How can a binder cover a surface where hydrophobic side chains lie among charges of both signs? That was the problem posed by this site on a four helix bundle protein from Planctomycetota, which combines a helical face with a loop near the N-terminus. Burying nonpolar surface is generally favorable, but burying a charge without a partner is costly.

The target sequence: MGRIKGDLRERSFQFAVAIVKLVDGFPHGTKGWTIGKQVLRSGTAVGANIFEADHSMTDADFAHECSIARKEASETQYWLQLCCETGLASSDCTSTLIDEASELTRILGAIVRTTQEYIARKNE

The starting binder, a nanobody of 121 residues: QVQLVESGGGLVQAGGSLRLSCTASGYTGGIDMMAWYRQAPGKERELVAAIIIEYAIFYADSVKGRFTISRDNTKNTVSLQMDSLKPEDTAVYYCNALKHTPGSDETKDFWGQGTQVTVSS

Predicted complex (target, then binder):
């Protein structure tokens, strides 16, 4: 059932790894624990939803799972910007991850939009 | 603005193989899908296979397991490897590209001239 081709699975997995490493450096305390939990959840969910999309049973399920992955990548941009603005992470480290989250959001958005167009054409 | 050139069609015996190729030229940035369609005489054009970005692949049920689509994004080339060909695969095969316009939701179609595939029994 492997619907995902190329390096997207590996790329999103490495993004998740980088998020885990980033949060590992957060200070102990309410700010670090609370924001860290949020960015861990959203950042690791991107690749998890891409993995589920790769195993989807229908074209519509594929688009749906990719849409979830896109939303998680977009949310991760927000949390990473918050981490940078609050000093939980250095701007150098977070800018690279923000750029990657933005790129993953763009890629997944294109996949969702274009898969929906493919589905429409298939049913014509 | 985008030009698609197909190649690789021809005459082949049933059970044989052909490889179609299509190269996009011109303003090729933003091509989100490349696909193969086919049209037999007196029939409607049908979608055969598609590749989205470089990451997602789809096939018509009638060709699954026999046809393989691949894309080289560095050359904007899409290929269709057609194995175990049957007489019912006889058609004109068309390359199609969907291009997304940056800064808008607008999508634009481009079509090649078609290449004839004939499978004799």
């Amino acid at each position: 059932m492997g619907r995902i081709k190329g390096d997207l699975r590996e790329r999103s997995f490495q993004f998740a790894v980088a998020i885990v490493k980033l949060v590992d450096g957060f200070p102990h305390g309410t700010k670090g624990w609370t924001i860290g939990k949020q960015v861990l959840r959203s950042g690791t969910a991107v690749g998890a939803n891409i993995f589920e999309a790769d195993h989807s049973m229908t074209d519509a399920d594929f688009a749906h799972e990719c849409s979830i992955a896109r939303k998680e990548a977009s949310e991760t941009q927000y949390w990473l910007q918050l981490c940078c603005e609050t000093g939980l992470a250095s701007s150098d480290c977070t800018s690279t991850l923000i750029d990657e989250a933005s790129e993953l959001t763009r890629i997944l958005g294109a996949i969702v939009r274009t898969t929906q167009e493919y589905i429409a054409r298939k049913n014509e | 603005q985008v030009q698609l050139v197909e190649s690789g069609g021809g005459l082949v015996q049933a059970g044989g193989s052909l490889r179609l190729s299509c190269t996009a030229s011109g303003y090729t940035g933003g091509i989100d899908m490349m696909a193969w369609y086919r049209q037999a005489p007196g029939k409607e054009r049908e979608l055969v296979a598609a590749i989205i970005i470089e990451y997602a692949i789809f096939y018509a049920d009638s060709v699954k397991g026999r046809f393989t689509i691949s894309r080289d994004n560095t050359k904007n080339t899409v290929s269709l490897q057609m194995d175990s060909l049957k007489p019912e695969d006889t058609a004109v095969y068309y390359c199609n590209a969907l291009k997304h316009t940056p800064g808008s939701d607008e999508t634009k179609d481009f079509w090649g001239q078609g290449t004839q595939v004939t499978v004799s029994s």

Residues are numbered sequentially along each chain, without an antibody numbering scheme. All structures and changes in binding were computed, and none was measured in the lab.

At the start, the binder's CDR2 met both the loop and the helical face, while CDR1 and CDR3 reached the target's R113, E117 and R121. Each round mutated the running best, initially this design, and only improvements were carried forward.

Round 1 introduced F58I/Y59H in CDR2, and bearing these mutations the binder was predicted to bind less strongly. Its F58 had rested against the target's D59, F62, T115 and Y118, while its Y59 only grazed Y118. The variant could not be placed reliably on the target. Losing the broad aromatic ring at 58 was a plausible cause, though the two mutations were not separated.

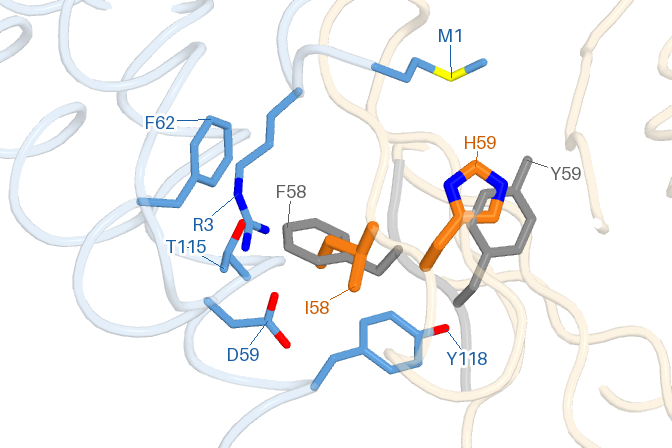
F58I/Y59H, with old side chains in gray, new ones in orange, and the target's M1, R3, D59, F62, T115 and Y118 in blue. These views use one predicted model apiece and draw its polar contacts as dashes; some don't hold up in repeat predictions, and the text doesn't count them.

Round 2 assessed Y55K in CDR2, and the modelled binder fell far short of the running best. Y55 had lain against the target's G6, L8, I107 and I111, hydrogen-bonded to D7, and formed a backbone hydrogen bond with K5. No dependable complex emerged with lysine, whose flexible, charged side chain probably made a poor replacement for a ring bridging loop and helices.

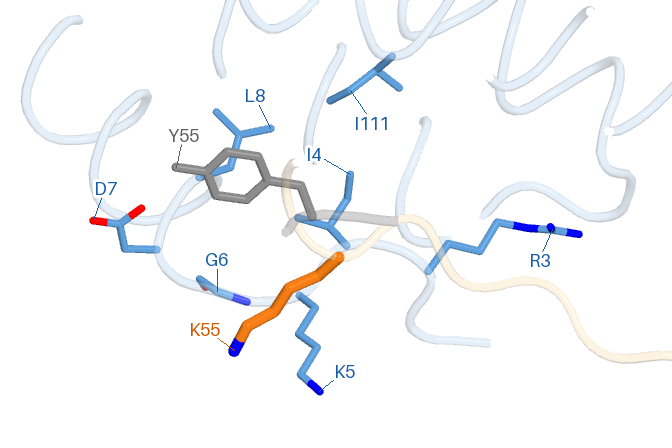
Y55K laid onto the earlier design's pose, beside target residues R3 through L8 and I111.

In round 3, Y55S/I57T seemed to diminish predicted affinity greatly. Serine removed the same ring, and threonine put a polar group where the binder's I57 had leaned on the target's K5. The variant's position was too uncertain to read contacts from, and either mutation could have contributed.

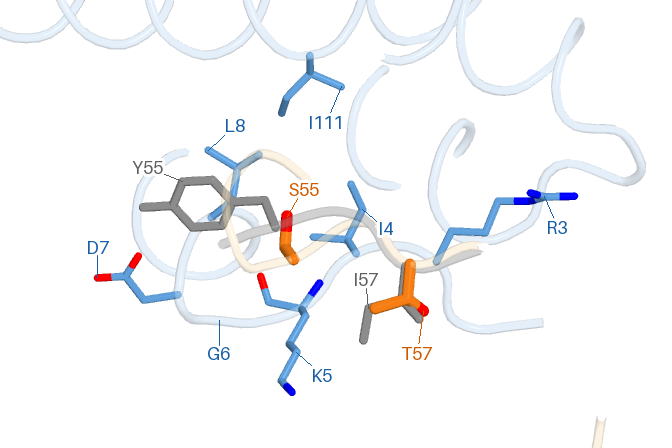
Y55S/I57T laid onto the earlier design's pose, with target residues R3 through L8 and I111.

In the model for round 4, F58Y appeared to leave the binder much worse at binding, with no trustworthy placement on the target. Tyrosine adds only a hydroxyl, so the space among the target's D59, F62, T115 and Y118 may have lacked room or a suitable hydrogen-bond partner for it.

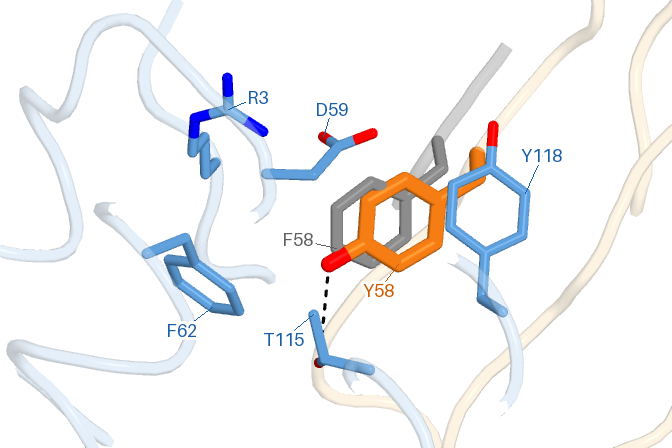
F58Y among the target's R3, D59, F62, T115 and Y118.

The predicted outcome of I57V in round 5 was a far more stable complex, and this variant became the running best. Valine kept isoleucine's contact with the target's K5, and its backbone gained a hydrogen bond to the backbone of the target's R3. Both residues are β-branched and suit an extended chain, but the smaller one perhaps let CDR2 settle closer to the target's loop.

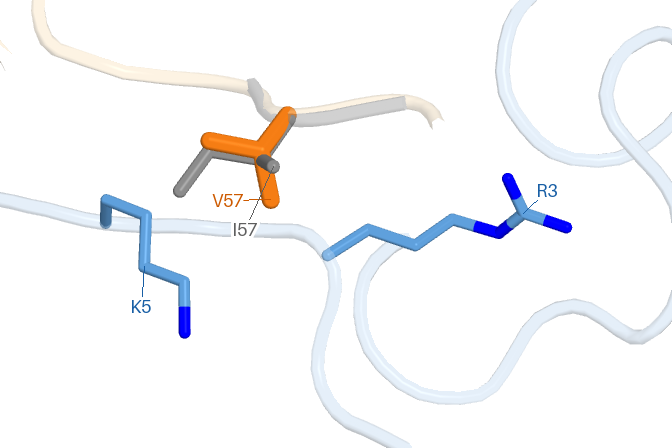
I57V beside the target's R3 and K5.

Bearing D32Y/A50V in round 6, the binder was expected to bind far less strongly. D32 in CDR1 had formed a salt bridge with the target's R113 and touched T114, while A50 in CDR2 sat against the target's Y118. With no reliable structure of the new complex, lost charge pairing and crowding near Y118 both remained possible explanations.

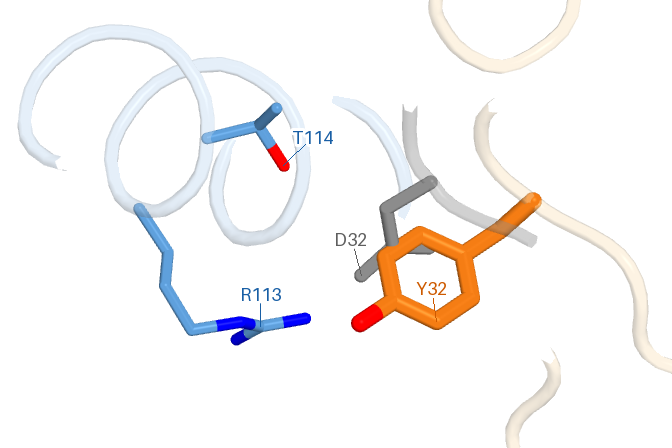
D32Y near the target's R113 and T114.

Round 7 assessed E54L in CDR2, and the binder underperformed the running best in the prediction. E54 had been close to the target's D7, another negative charge, whereas leucine only brushed the target's K5 and G6. Removing a repulsion would ordinarily help, so the contacts did not explain this result.

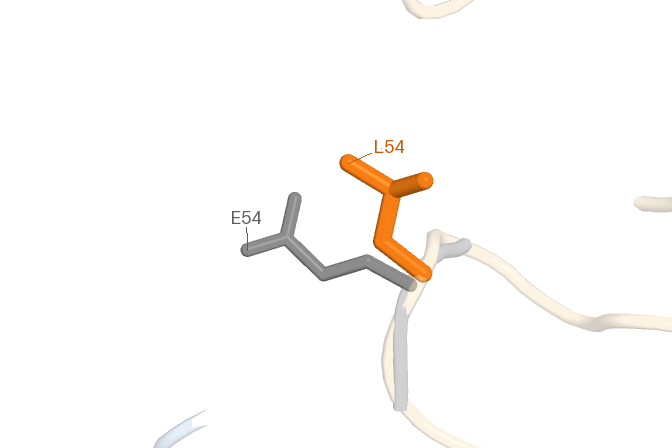
E54L, with no target residue near enough to be drawn.

In round 8, A50S/E54K seemed to cut computed affinity sharply. Lysine might have paired with the target's D7, but no credible bound arrangement was found. Serine also added a hydroxyl where alanine had met the target's Y118, so the loss could not be assigned to either mutation.

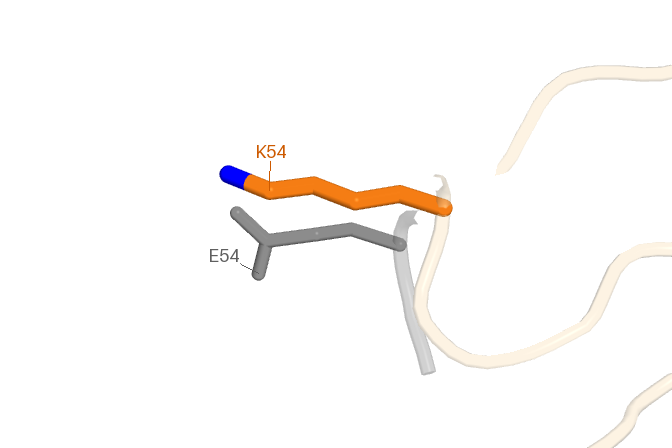
E54K, with no target residue within drawing distance.

As modelled in round 9, F58I/N96I left the binder much worse at binding. I58 kept only the target's Y118 among the ring's former partners, and I96 in CDR3 lost asparagine's faint contact with the target's R121. Elsewhere, the binder's I53, Y55 and A56 gained packing against the target's I107, D7 and I111, respectively, while its D32 lost T114 and its M33 and A50 lost Y118. This suggested that the binder had shifted across the site.

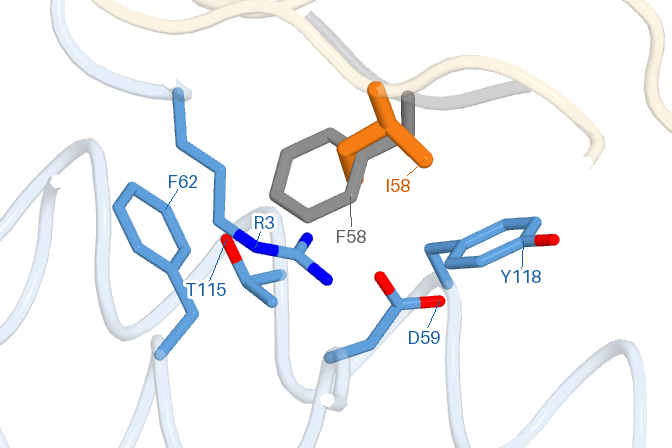
F58I with the target's R3, D59, F62, T115 and Y118.

The computed outcome of D32L/F58Y in round 10 was a greatly destabilized complex, whose geometry was left uncertain. Leucine could not replace aspartate's salt bridge to the target's R113. However, F58Y alone had already fared very poorly, so this round said little about position 32.

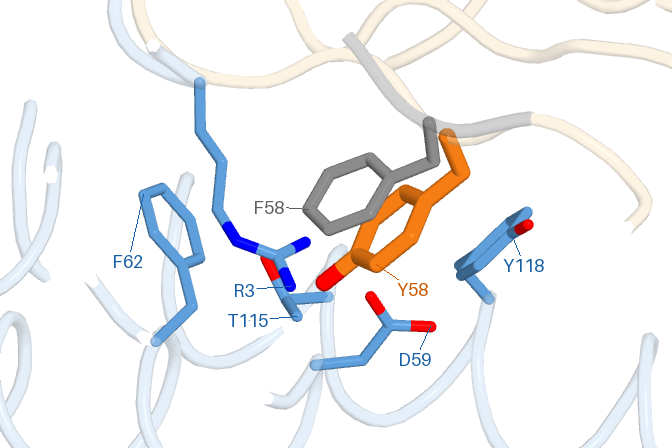
F58Y laid onto the earlier design's pose, among the target's R3, D59, F62, T115 and Y118.

Carrying N96W in round 11, the binder was predicted to bind less strongly. Tryptophan lay against the target's R121, which asparagine had hardly reached. The added contact did not account for the loss, and it shows why more contact need not mean a better design.

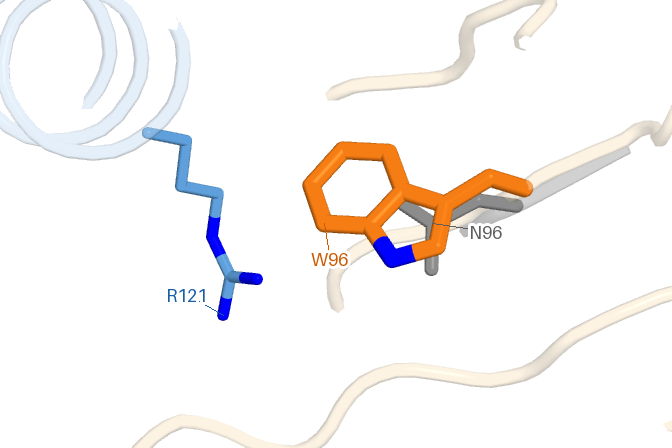
N96W beside the target's R121.

Round 12 assessed H100R/T107K in CDR3, and the modelled binder outperformed the running best and replaced it. R100 stayed against the target's R113 despite their like charges. T107 had made no lasting contact, but K107 packed against the target's E117 and formed a salt bridge with it, although it also approached the positive R121. The framework's L47 gained contact with R121, while the binder's D32 and I53 lost the target's T114 and A110, and its Y55 lost the hydrogen bond to D7. The new charge pair may have outweighed these costs, but neither mutation was tested alone.

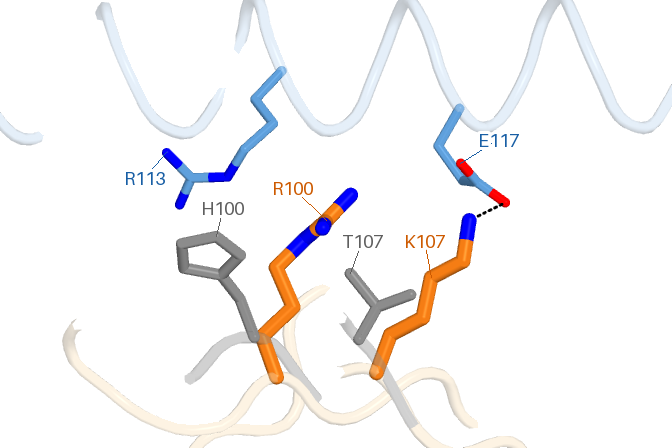
H100R/T107K with the target's R113 and E117.

In round 13, I53L/L98F seemed to enhance predicted affinity, and both mutations joined the running best. In CDR3, L98 had touched the target's R121, whereas F98 spread across T114, E117 and R121. In CDR2, position 53 went from no steady contact to skimming the target's I107, A110 and I111. A ring can cover the nonpolar stems of charged side chains, which may have helped, though L53 could have contributed too.

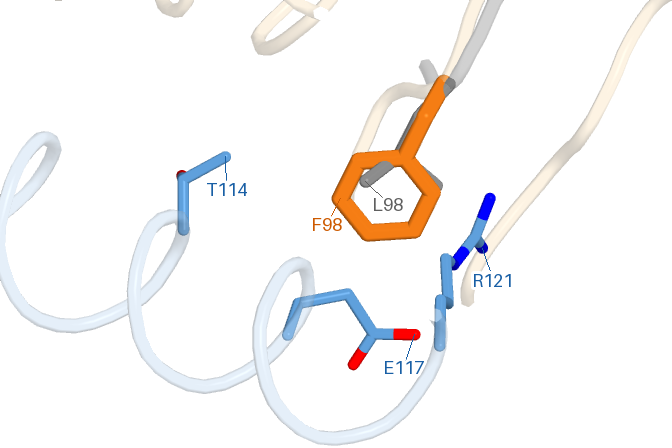
L98F beside the target's T114, E117 and R121.

In the model for round 14, F98E appeared to leave the binder far worse at binding. Glutamate traded the ring's packing for a salt bridge with the target's R121 and sat near the negative E117. The binder's M33 lost the target's Y118, and its L47 lost R121 and K122. Its D32 regained a salt bridge with R113 and its L53 packed against I107, but its E54 again approached D7. The charge pairs apparently could not repay the lost packing and added repulsion.

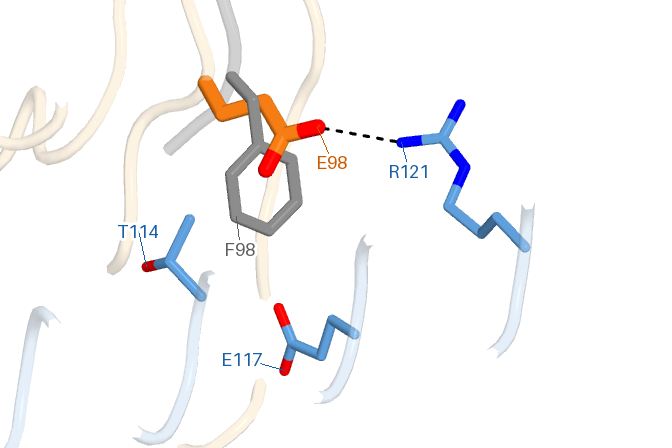
F98E beside the target's T114, E117 and R121.

The predicted outcome of A56M/F98W in round 15 was a much less stable complex. A56 in CDR2 had nestled against the target's F62, and F98 against the target's T114, E117 and R121. Both replacements were bulkier, making crowding a reasonable guess, but the variant could not be positioned well enough to check.

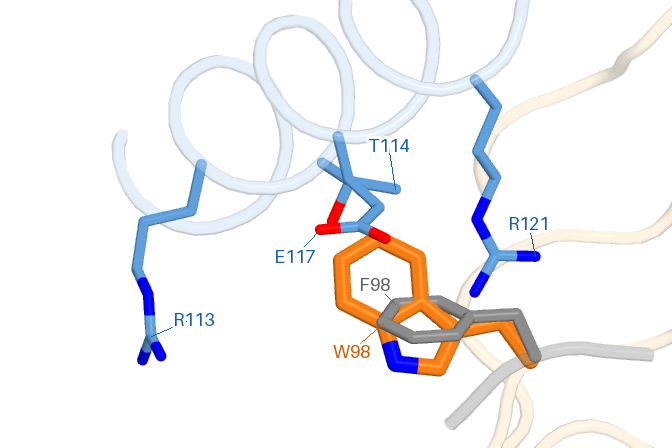
F98W laid onto the earlier design's pose, with the target's R113, T114, E117 and R121.

Bearing A56V/F58W in round 16, the binder was expected to bind far less strongly. V56 kept the target's F62 and added I111, but W58 retained only D59 and Y118, losing F62 and T115. The binder's L47 also lost the target's R121 and K122, and its R100 lost a salt bridge with E117. Together, the larger side chains may have pushed the binder out of its seat.

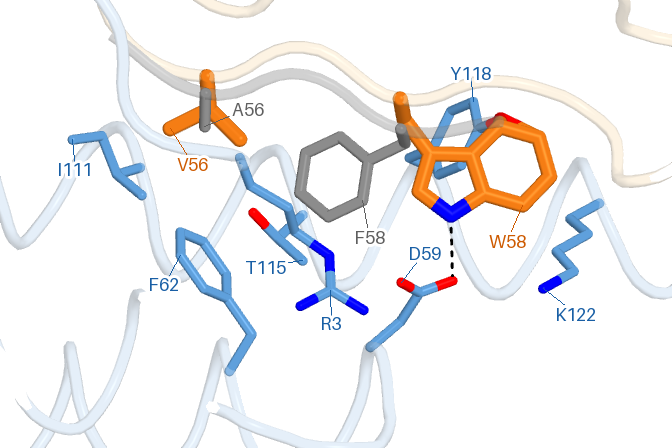
A56V/F58W among the target's R3, D59, F62, I111, T115, Y118 and K122.

The best design overall came from round 13 and carried I53L/I57V/L98F/H100R/T107K. It was predicted to bind far better than the starting design, and its interface was modelled with confidence.

Its sequence: QVQLVESGGGLVQAGGSLRLSCTASGYTGGIDMMAWYRQAPGKERELVAAIILEYAVFYADSVKGRFTISRDNTKNTVSLQMDSLKPEDTAVYYCNAFKRTPGSDEKKDFWGQGTQVTVSS

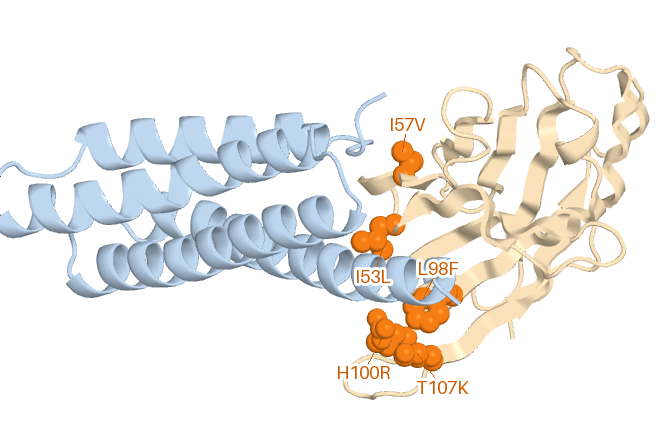
The whole final complex, with the target in pale blue, the binder in pale orange, and side chains that differ from the start as orange spheres.

The predictions favor a binder anchored by three aromatic residues: Y55 against the target's L8, I107 and I111, F58 against its D59, F62, T115 and Y118, and F98 across its T114, E117 and R121. They favor valine at binder position 57, with the backbones of 55 and 57 hydrogen-bonded to the target's K5 and R3. The binder's nonpolar M33, L47, A50, I52 and A56 fill in around these anchors. Among its charges, R100 and K107 pair with the target's E117, and D109 with R121.

The predictions argue against lysine at binder position 55, tyrosine at 58, glutamate at 98, leucine at 54 and tryptophan at 96. Every other replacement at 55 or 58, and every change at 32, 50 or 56, also lost ground, though only paired mutations tested these. Overall, they favor closely fitted side chains over added bulk, and salt bridges that leave the aromatic packing in place.